Side-chain swaps in a minibinder against PTS glucose transporter subunit IIA

The target is PTS glucose transporter subunit IIA from Brachybacterium.

Target sequence: MFGFGRKKTGAAAPAADAARIDSPARGRILPLAEVPDPVFSGGLVGPGFAVDLEEGEVRAPVAGTVVMIPDTLHAVGIRAAGGAEVLVHVGVDSVTLKGEGFTARCAVGDRVEAGQVLIELDLGLLRERIPSTITPVVVSNADGYEVEGPMLEAPGGRGVLLVRPR

Starting binder: MPVILTIPLERGGEEGKMVFIFVREGERIYAIIMSNNPKLASLWESMIIEDLDAVKEEYVEKAREAGDEEAAEIIERAFEEAKRELQ

Computed backbone of the complex, before any changes:
Amino acid sequence: MFGFGRKKTGAAAPAADAARIDSPARGRILPLAEVPDPVFSGGLVGPGFAVDLEEGEVRAPVAGTVVMIPDTLHAVGIRAAGGAEVLVHVGVDSVTLKGEGFTARCAVGDRVEAGQVLIELDLGLLRERIPSTITPVVVSNADGYEVEGPMLEAPGGRGVLLVRPR
Amino acid sequence: MPVILTIPLERGGEEGKMVFIFVREGERIYAIIMSNNPKLASLWESMIIEDLDAVKEEYVEKAREAGDEEAAEIIERAFEEAKRELQ
Repeated sequence: MFGFGRKKTGAAAPAADAARIDSPARGRILPLAEVPDPVFSGGLVGPGFAVDLEEGEVRAPVAGTVVMIPDTLHAVGIRAAGGAEVLVHVGVDSVTLKGEGFTARCAVGDRVEAGQVLIELDLGLLRERIPSTITPVVVSNADGYEVEGPMLEAPGGRGVLLVRPR
Repeated sequence: MPVILTIPLERGGEEGKMVFIFVREGERIYAIIMSNNPKLASLWESMIIEDLDAVKEEYVEKAREAGDEEAAEIIERAFEEAKRELQ
């Protein structure tokens, strides 16, 4: 639920800035439907895309504040300036690694820029240990936002999603 | 048929929630547990579950070790609902 007092009744919202969501990693950009996990592929967490990882760096898909990193380091959540929360979840069933193969380069509360490295991965290890390294990128609080995309052929992986306040 | 539970959890005067999503696909249950409560940040998990009771006990214990009995009770309820709904 959006908090009381964030906006007054009848007042025009501040001019909405669209947040551009970039691919967080080098690799092929896929429709979310291709993630081999029906919670993600069914859209149950939110709209988005996925990346079939080619390198072991996960970068901020949007500028914002880090709001979530599990102890096992396999995911990161960023809140963009407009309030949209973007989740990057590395691989399928990657919690089973108990943090092995992941090195965090950020902490909850950090301000990050788009493209800033957030997590480093031992991709070889991941490919041996988990069912898939396909990595969903989703807007986890999409109810308040209009989400355009995914732009599967976005040049350089930039602007795969465009997110606006409703 | 997904089981989706969104349960309020206030901490430190801030509103928060826990979200549980369970989907059975064949013999497997795919699950996500999410929280936007800072004390529960480590509970953002996406997993494949073969034994709902075992995973329930793991996450209930994790919440209790963090000193959060309310979260432990919420986790227990969510897993019991999933067990009932998914068999």

All structures and binding effects described here are predicted by computation, not measured.

Trial 1. E15R+A41D alters two binder loop residues: Glu15, which has no steady target contact, and Ala41, which grazes target Met68, Ile69 and Pro70. The prediction is a far worse binder. No reliable pose emerges, and the starting sequence remains the working design. A carboxylate may be unwelcome beside that nonpolar patch, but either swap could be responsible.

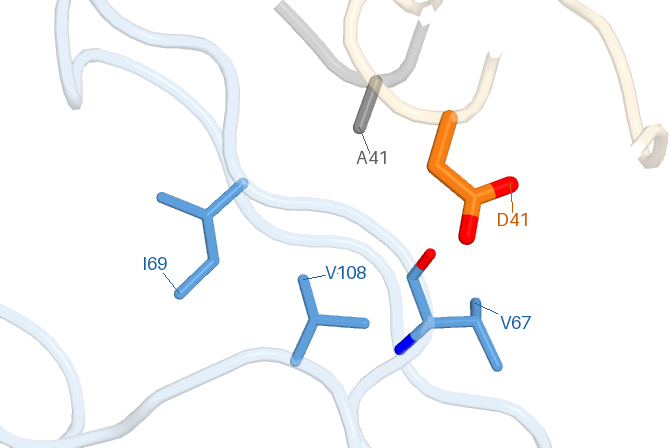
A41D near target Val67, Ile69 and Val108, with the old side chain gray, the new one orange and target residues blue. These views use one predicted model apiece and draw its polar contacts as dashes; only those that persist from model to model count as bonds in the text.

Trial 2. E25K reverses the charge of a binder strand residue resting against target Pro38. Relative to the working design, the variant greatly reduces predicted binding and is dropped. It finds no dependable pose. Lysine could also lie against a proline, so charge may matter more here than packing.

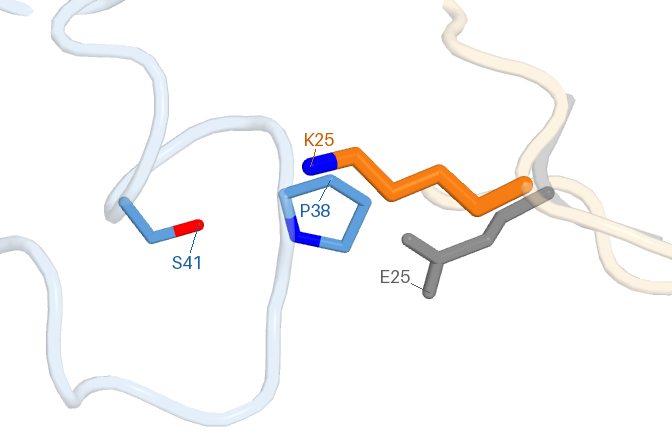
E25K, laid onto the earlier pose, with target Pro38 and Ser41.

Trial 3. G16K adds a charged side chain at a binder loop position with no lasting target contact. Incorporating it is expected to leave affinity about the same. Lys16 makes no steady contact either, probably staying in solvent, and is not retained.

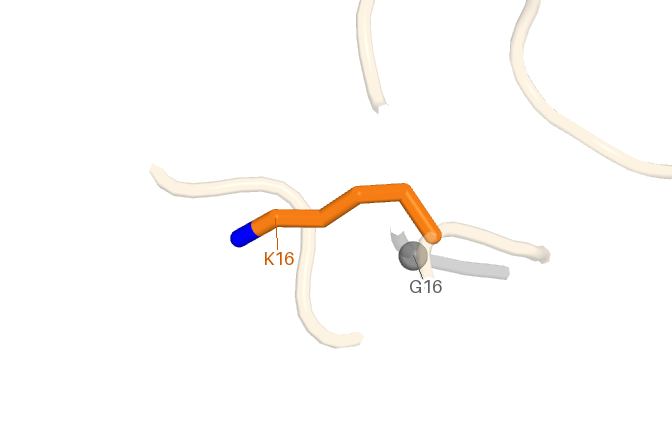
G16K, with no target residue close enough to be drawn.

Trial 4. I32L+S42V replaces binder Ile32, a strand residue lying against target Val39 and Phe40, and Ser42, a loop residue skimming target Pro70 and Asp71. Predicted affinity improves, and the pair enters the working design. Leu32 keeps only Val39, Val42 has no steady partner, and binder Trp44 gains contact with target His74. The swaps may help indirectly by reseating the tryptophan, though neither can be credited alone.

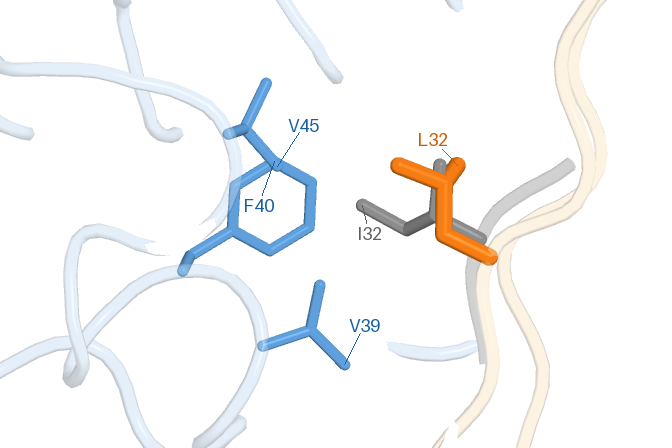
I32L with target Val39, Phe40 and Val45.

Trial 5. Y30K+M34K puts lysines on a binder strand, where Tyr30 covers target Asp37 and Pro38 and Met34 touches target Phe2. The modelled binder holds on far more loosely than the working design, and both swaps are discarded. Lys30 forms salt bridges with target Asp37 and Asp93, and Lys34 hydrogen-bonds to the backbone of target Ser140. However, the pose shifts, separating binder Ile21, Trp44 and Ser46 from target Val39, Phe40 and His89, respectively. The polar gains apparently cannot repay the lost packing.

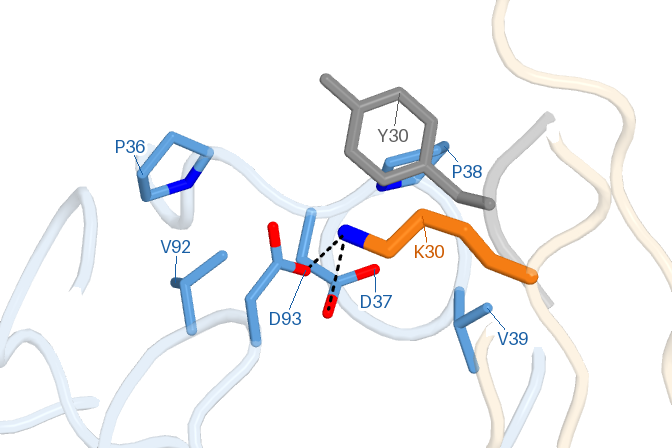
Y30K with target Asp37, Pro38, Val92 and Asp93.

Trial 6. E45L makes a binder strand residue hydrophobic where the glutamate just reaches target Val95. The result is a much poorer predicted binder, which is set aside. No convincing pose is found. Despite the neighboring valine, this position seems to favor a polar, perhaps acidic, group.

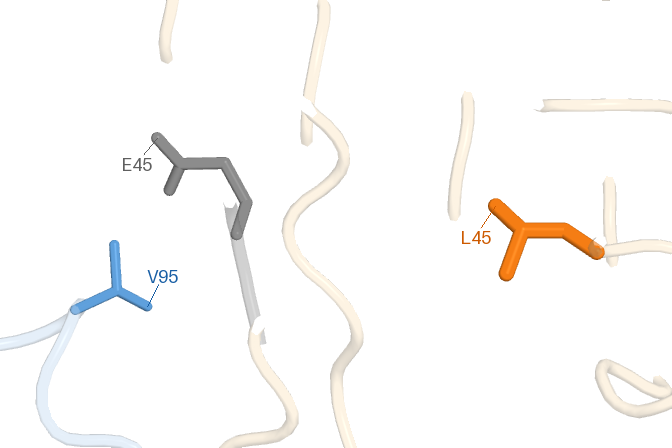
E45L, laid onto the earlier pose, with target Val95.

Trial 7. W44R replaces the binder strand tryptophan nestled among target Phe4, Phe40, Met68, His74, Ala75, Leu87 and His89. The variant sharply reduces computed binding, so Trp44 stays. The complex has no reliable pose, probably because a flexible, charged arginine cannot fill this largely hydrophobic pocket as the broad indole ring does.

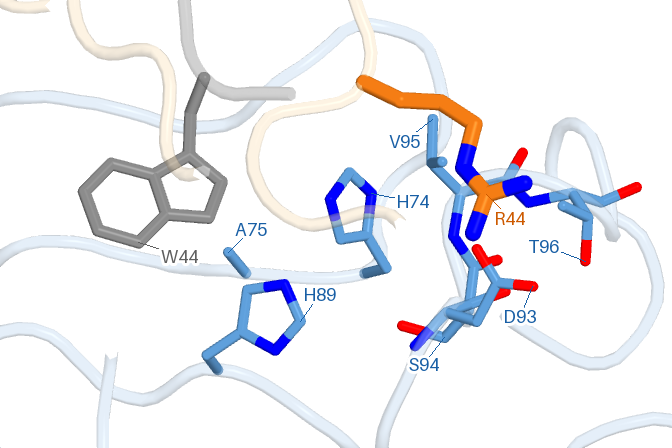
W44R, laid onto the earlier pose, with target His74, Ala75, His89 and Asp93.

Trial 8. Y59M changes a binder helix residue that brushes target Val95. Incorporating it is predicted to lower affinity, and it is not kept. Met59 has no steady target contact, but the original one is too marginal to explain the decline.

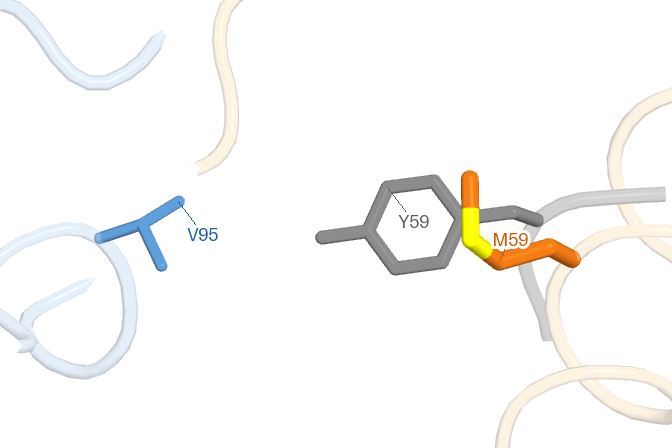
Y59M with target Val95.

Trial 9. K17E+Y59N replaces the same tyrosine along with binder Lys17, a strand residue hydrogen-bonded to the backbone of target Met1. Computed affinity is essentially unchanged, and the working design stands. Neither new residue holds a target contact. Elsewhere, binder Trp44 trades packing against target His74 for a backbone hydrogen bond, binder Glu45 settles against target Val95, and binder Ser46 hydrogen-bonds to target Asp37. The lost contacts may be dispensable, or offset by these gains.

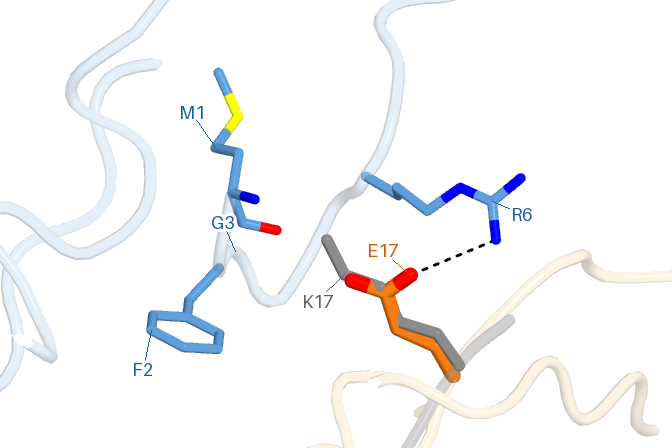
K17E with target Met1, Phe2, Gly3 and Arg6.

Trial 10. E45D shortens the binder's acidic side chain at the edge of target Val95. The variant is predicted to grip more tightly and becomes the working design. Asp45 now packs against Val95. Binder Trp44 adds target Val45 and exchanges its His74 packing for a backbone hydrogen bond, while binder Ser46 bonds to target Asp37 and binder Val23 loses target Val39. The shorter acid plausibly seats the strand better, although similar contacts bring no net benefit in trial 9.

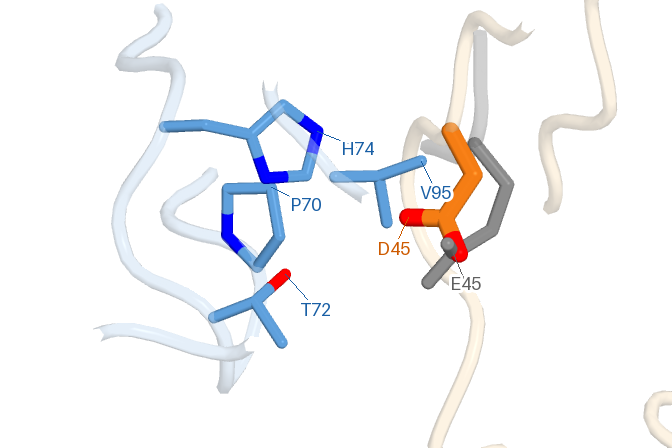
E45D with target Pro70, Thr72, His74 and Val95.

Trial 11. D45N+S46T neutralizes binder Asp45, beside target Val95, and adds a branch to binder Ser46, which bonds to target Asp37 and touches Phe40 and His89. The model gives a worse binder, and the pair is dropped. Asn45 keeps Val95, while Thr46 keeps the packing but moves its hydrogen bond to His89. The lost charge or the added branch could be the cause; the trial does not separate them.

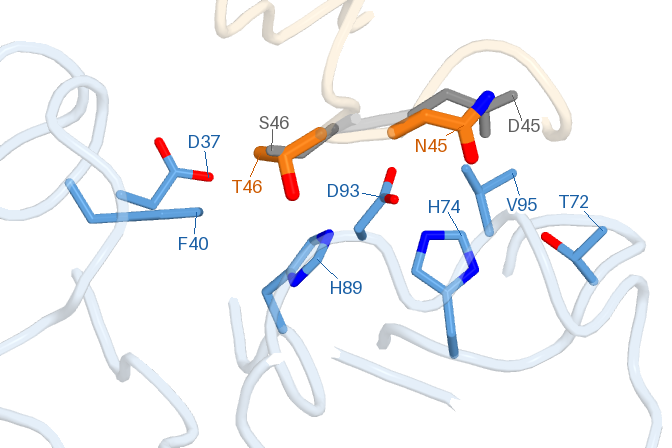
D45N+S46T with target Asp37, Phe40, His74, His89 and Val95.

Trial 12. A41V+I48L alters binder Ala41, barely within reach of target Asp71, and binder Ile48, a strand residue that meets target Asp93 through packing and a backbone hydrogen bond. The variant weakens predicted binding and is not adopted. Val41 reaches target Pro70, but Leu48 releases Asp93 and the pose moves. Binder Trp44 gains target Asp37 while losing Val45, Met68 and the His74 bond. Displacing this anchor is a likely cost.

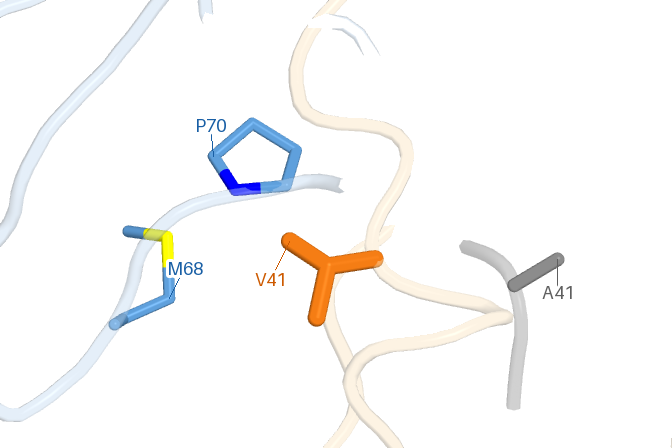
A41V with target Met68 and Pro70, the old binder laid onto the new pose.

Trial 13. A31V enlarges a binder strand residue in glancing contact with target Val39. The swap is expected to reduce affinity, so Ala31 remains. Val31 has no steady target contact. The interface offers little explanation, though extra bulk could disturb the binder's own packing.

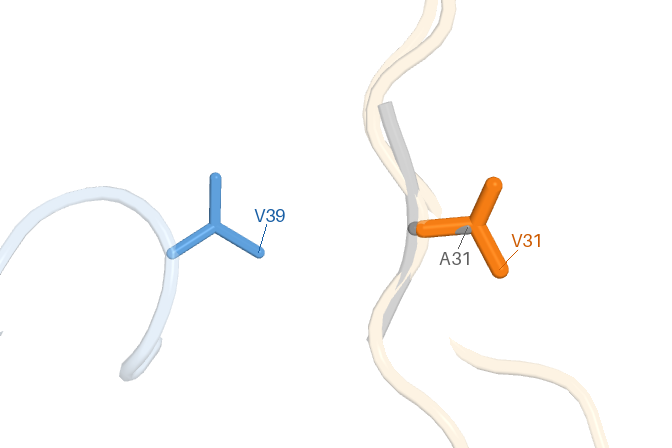
A31V with target Val39.

Trial 14. L43I+S46L changes binder Leu43, a loop residue against target Met68, and binder Ser46, with its bond to target Asp37 and packing on Phe40 and His89. Predicted affinity stays about level, and neither swap is carried forward. Ile43 loses Met68, while Leu46 lies against target Asp37, Val39, Phe40 and His89. Broader packing may compensate for the lost hydrogen bond.

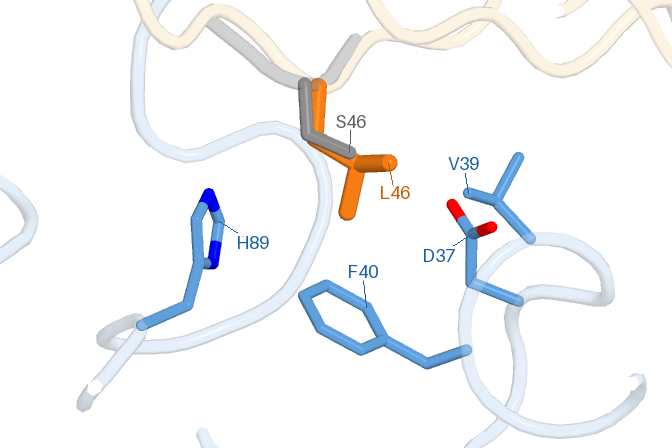
S46L with target Asp37, Val39, Phe40 and His89.

Trial 15. E15K+Y30L replaces binder Glu15, now grazing target Arg6, and binder Tyr30, over target Asp37 and Pro38. The modelled hold is much looser, and the working design is kept. Lys15 has no steady partner, and Leu30 retains only Pro38. The pose shifts: target Val45 meets binder Ile21, Leu32 and Met34 instead of Trp44, which also loses its His74 bond, and binder Glu25 leaves Pro38. Removing the ring or putting a positive charge near Arg6 could each contribute.

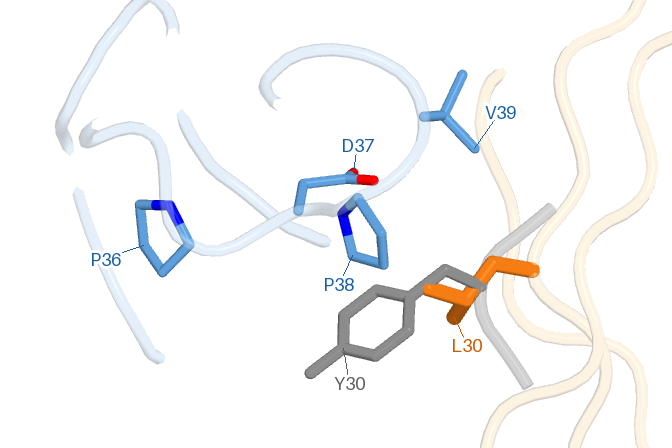
Y30L with target Pro36, Asp37, Pro38 and Val39.

Trial 16. E15D+V42G shortens binder Glu15, near target Arg6, and strips the side chain from binder Val42, which has no steady contact. The prediction is a better binder, and both swaps are kept. Asp15 packs against target Lys7 and hydrogen-bonds to its backbone, while Gly42 lightly touches target Phe4, Met68 and Pro70. Binder Asn36 gains packing on Phe4 and a backbone hydrogen bond to Arg6. Together, the short acid and flexible glycine may accommodate the target's basic N-terminal segment.

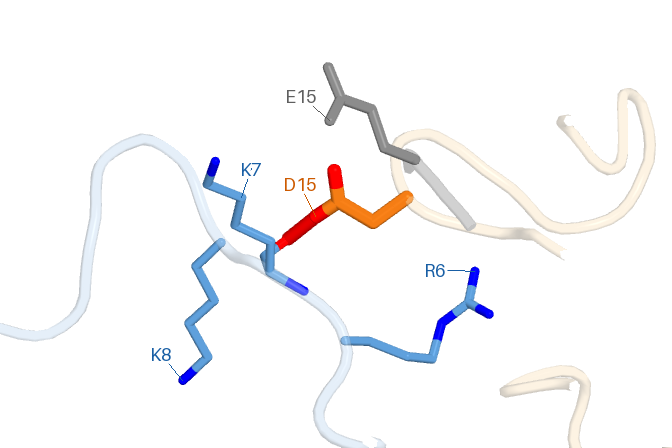
E15D with target Arg6, Lys7 and Lys8.

The best design overall comes from trial 16 and differs from the start by E15D+I32L+S42G+E45D. Its predicted binding is far better, and its interface is modelled with confidence.

Final binder: MPVILTIPLERGGEDGKMVFIFVREGERIYALIMSNNPKLAGLWDSMIIEDLDAVKEEYVEKAREAGDEEAAEIIERAFEEAKRELQ

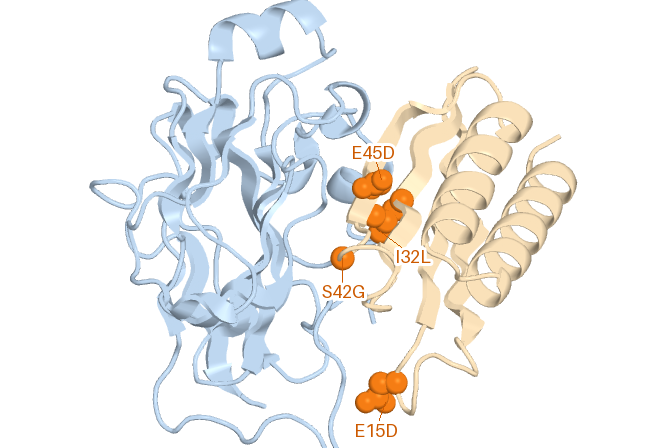
The final complex, with the target pale blue, the binder pale orange and side chains that differ from the start as orange spheres.

The predictions favor a binder built around a large aromatic at position 44, where tryptophan fills the pocket of target Phe40, Val45, Met68, Leu87 and His89. Next to it, they favor a short acid at 45, hydrogen-bonded to target His74 in the final model, and tolerate serine or apparently leucine at 46. Binder Ile48 holds target Asp93, and binder Glu58 forms a salt bridge with target Lys98. Binder Tyr30 and Glu25 cover target Pro38, while the nonpolar binder residues Val19, Ile21, Leu32 and Met34 gather target Phe2, Phe4, Val39 and Leu44. Aspartate at binder position 15 and glycine at 42 are favored as a pair.

The predictions argue against a positive charge at binder position 25 or 44, leucine at 45, valine at 31 and methionine at 59. With less certainty, because these swaps come in pairs, they also disfavor a basic residue at 15, enlarging Ala41, and replacing Tyr30 or Ile48.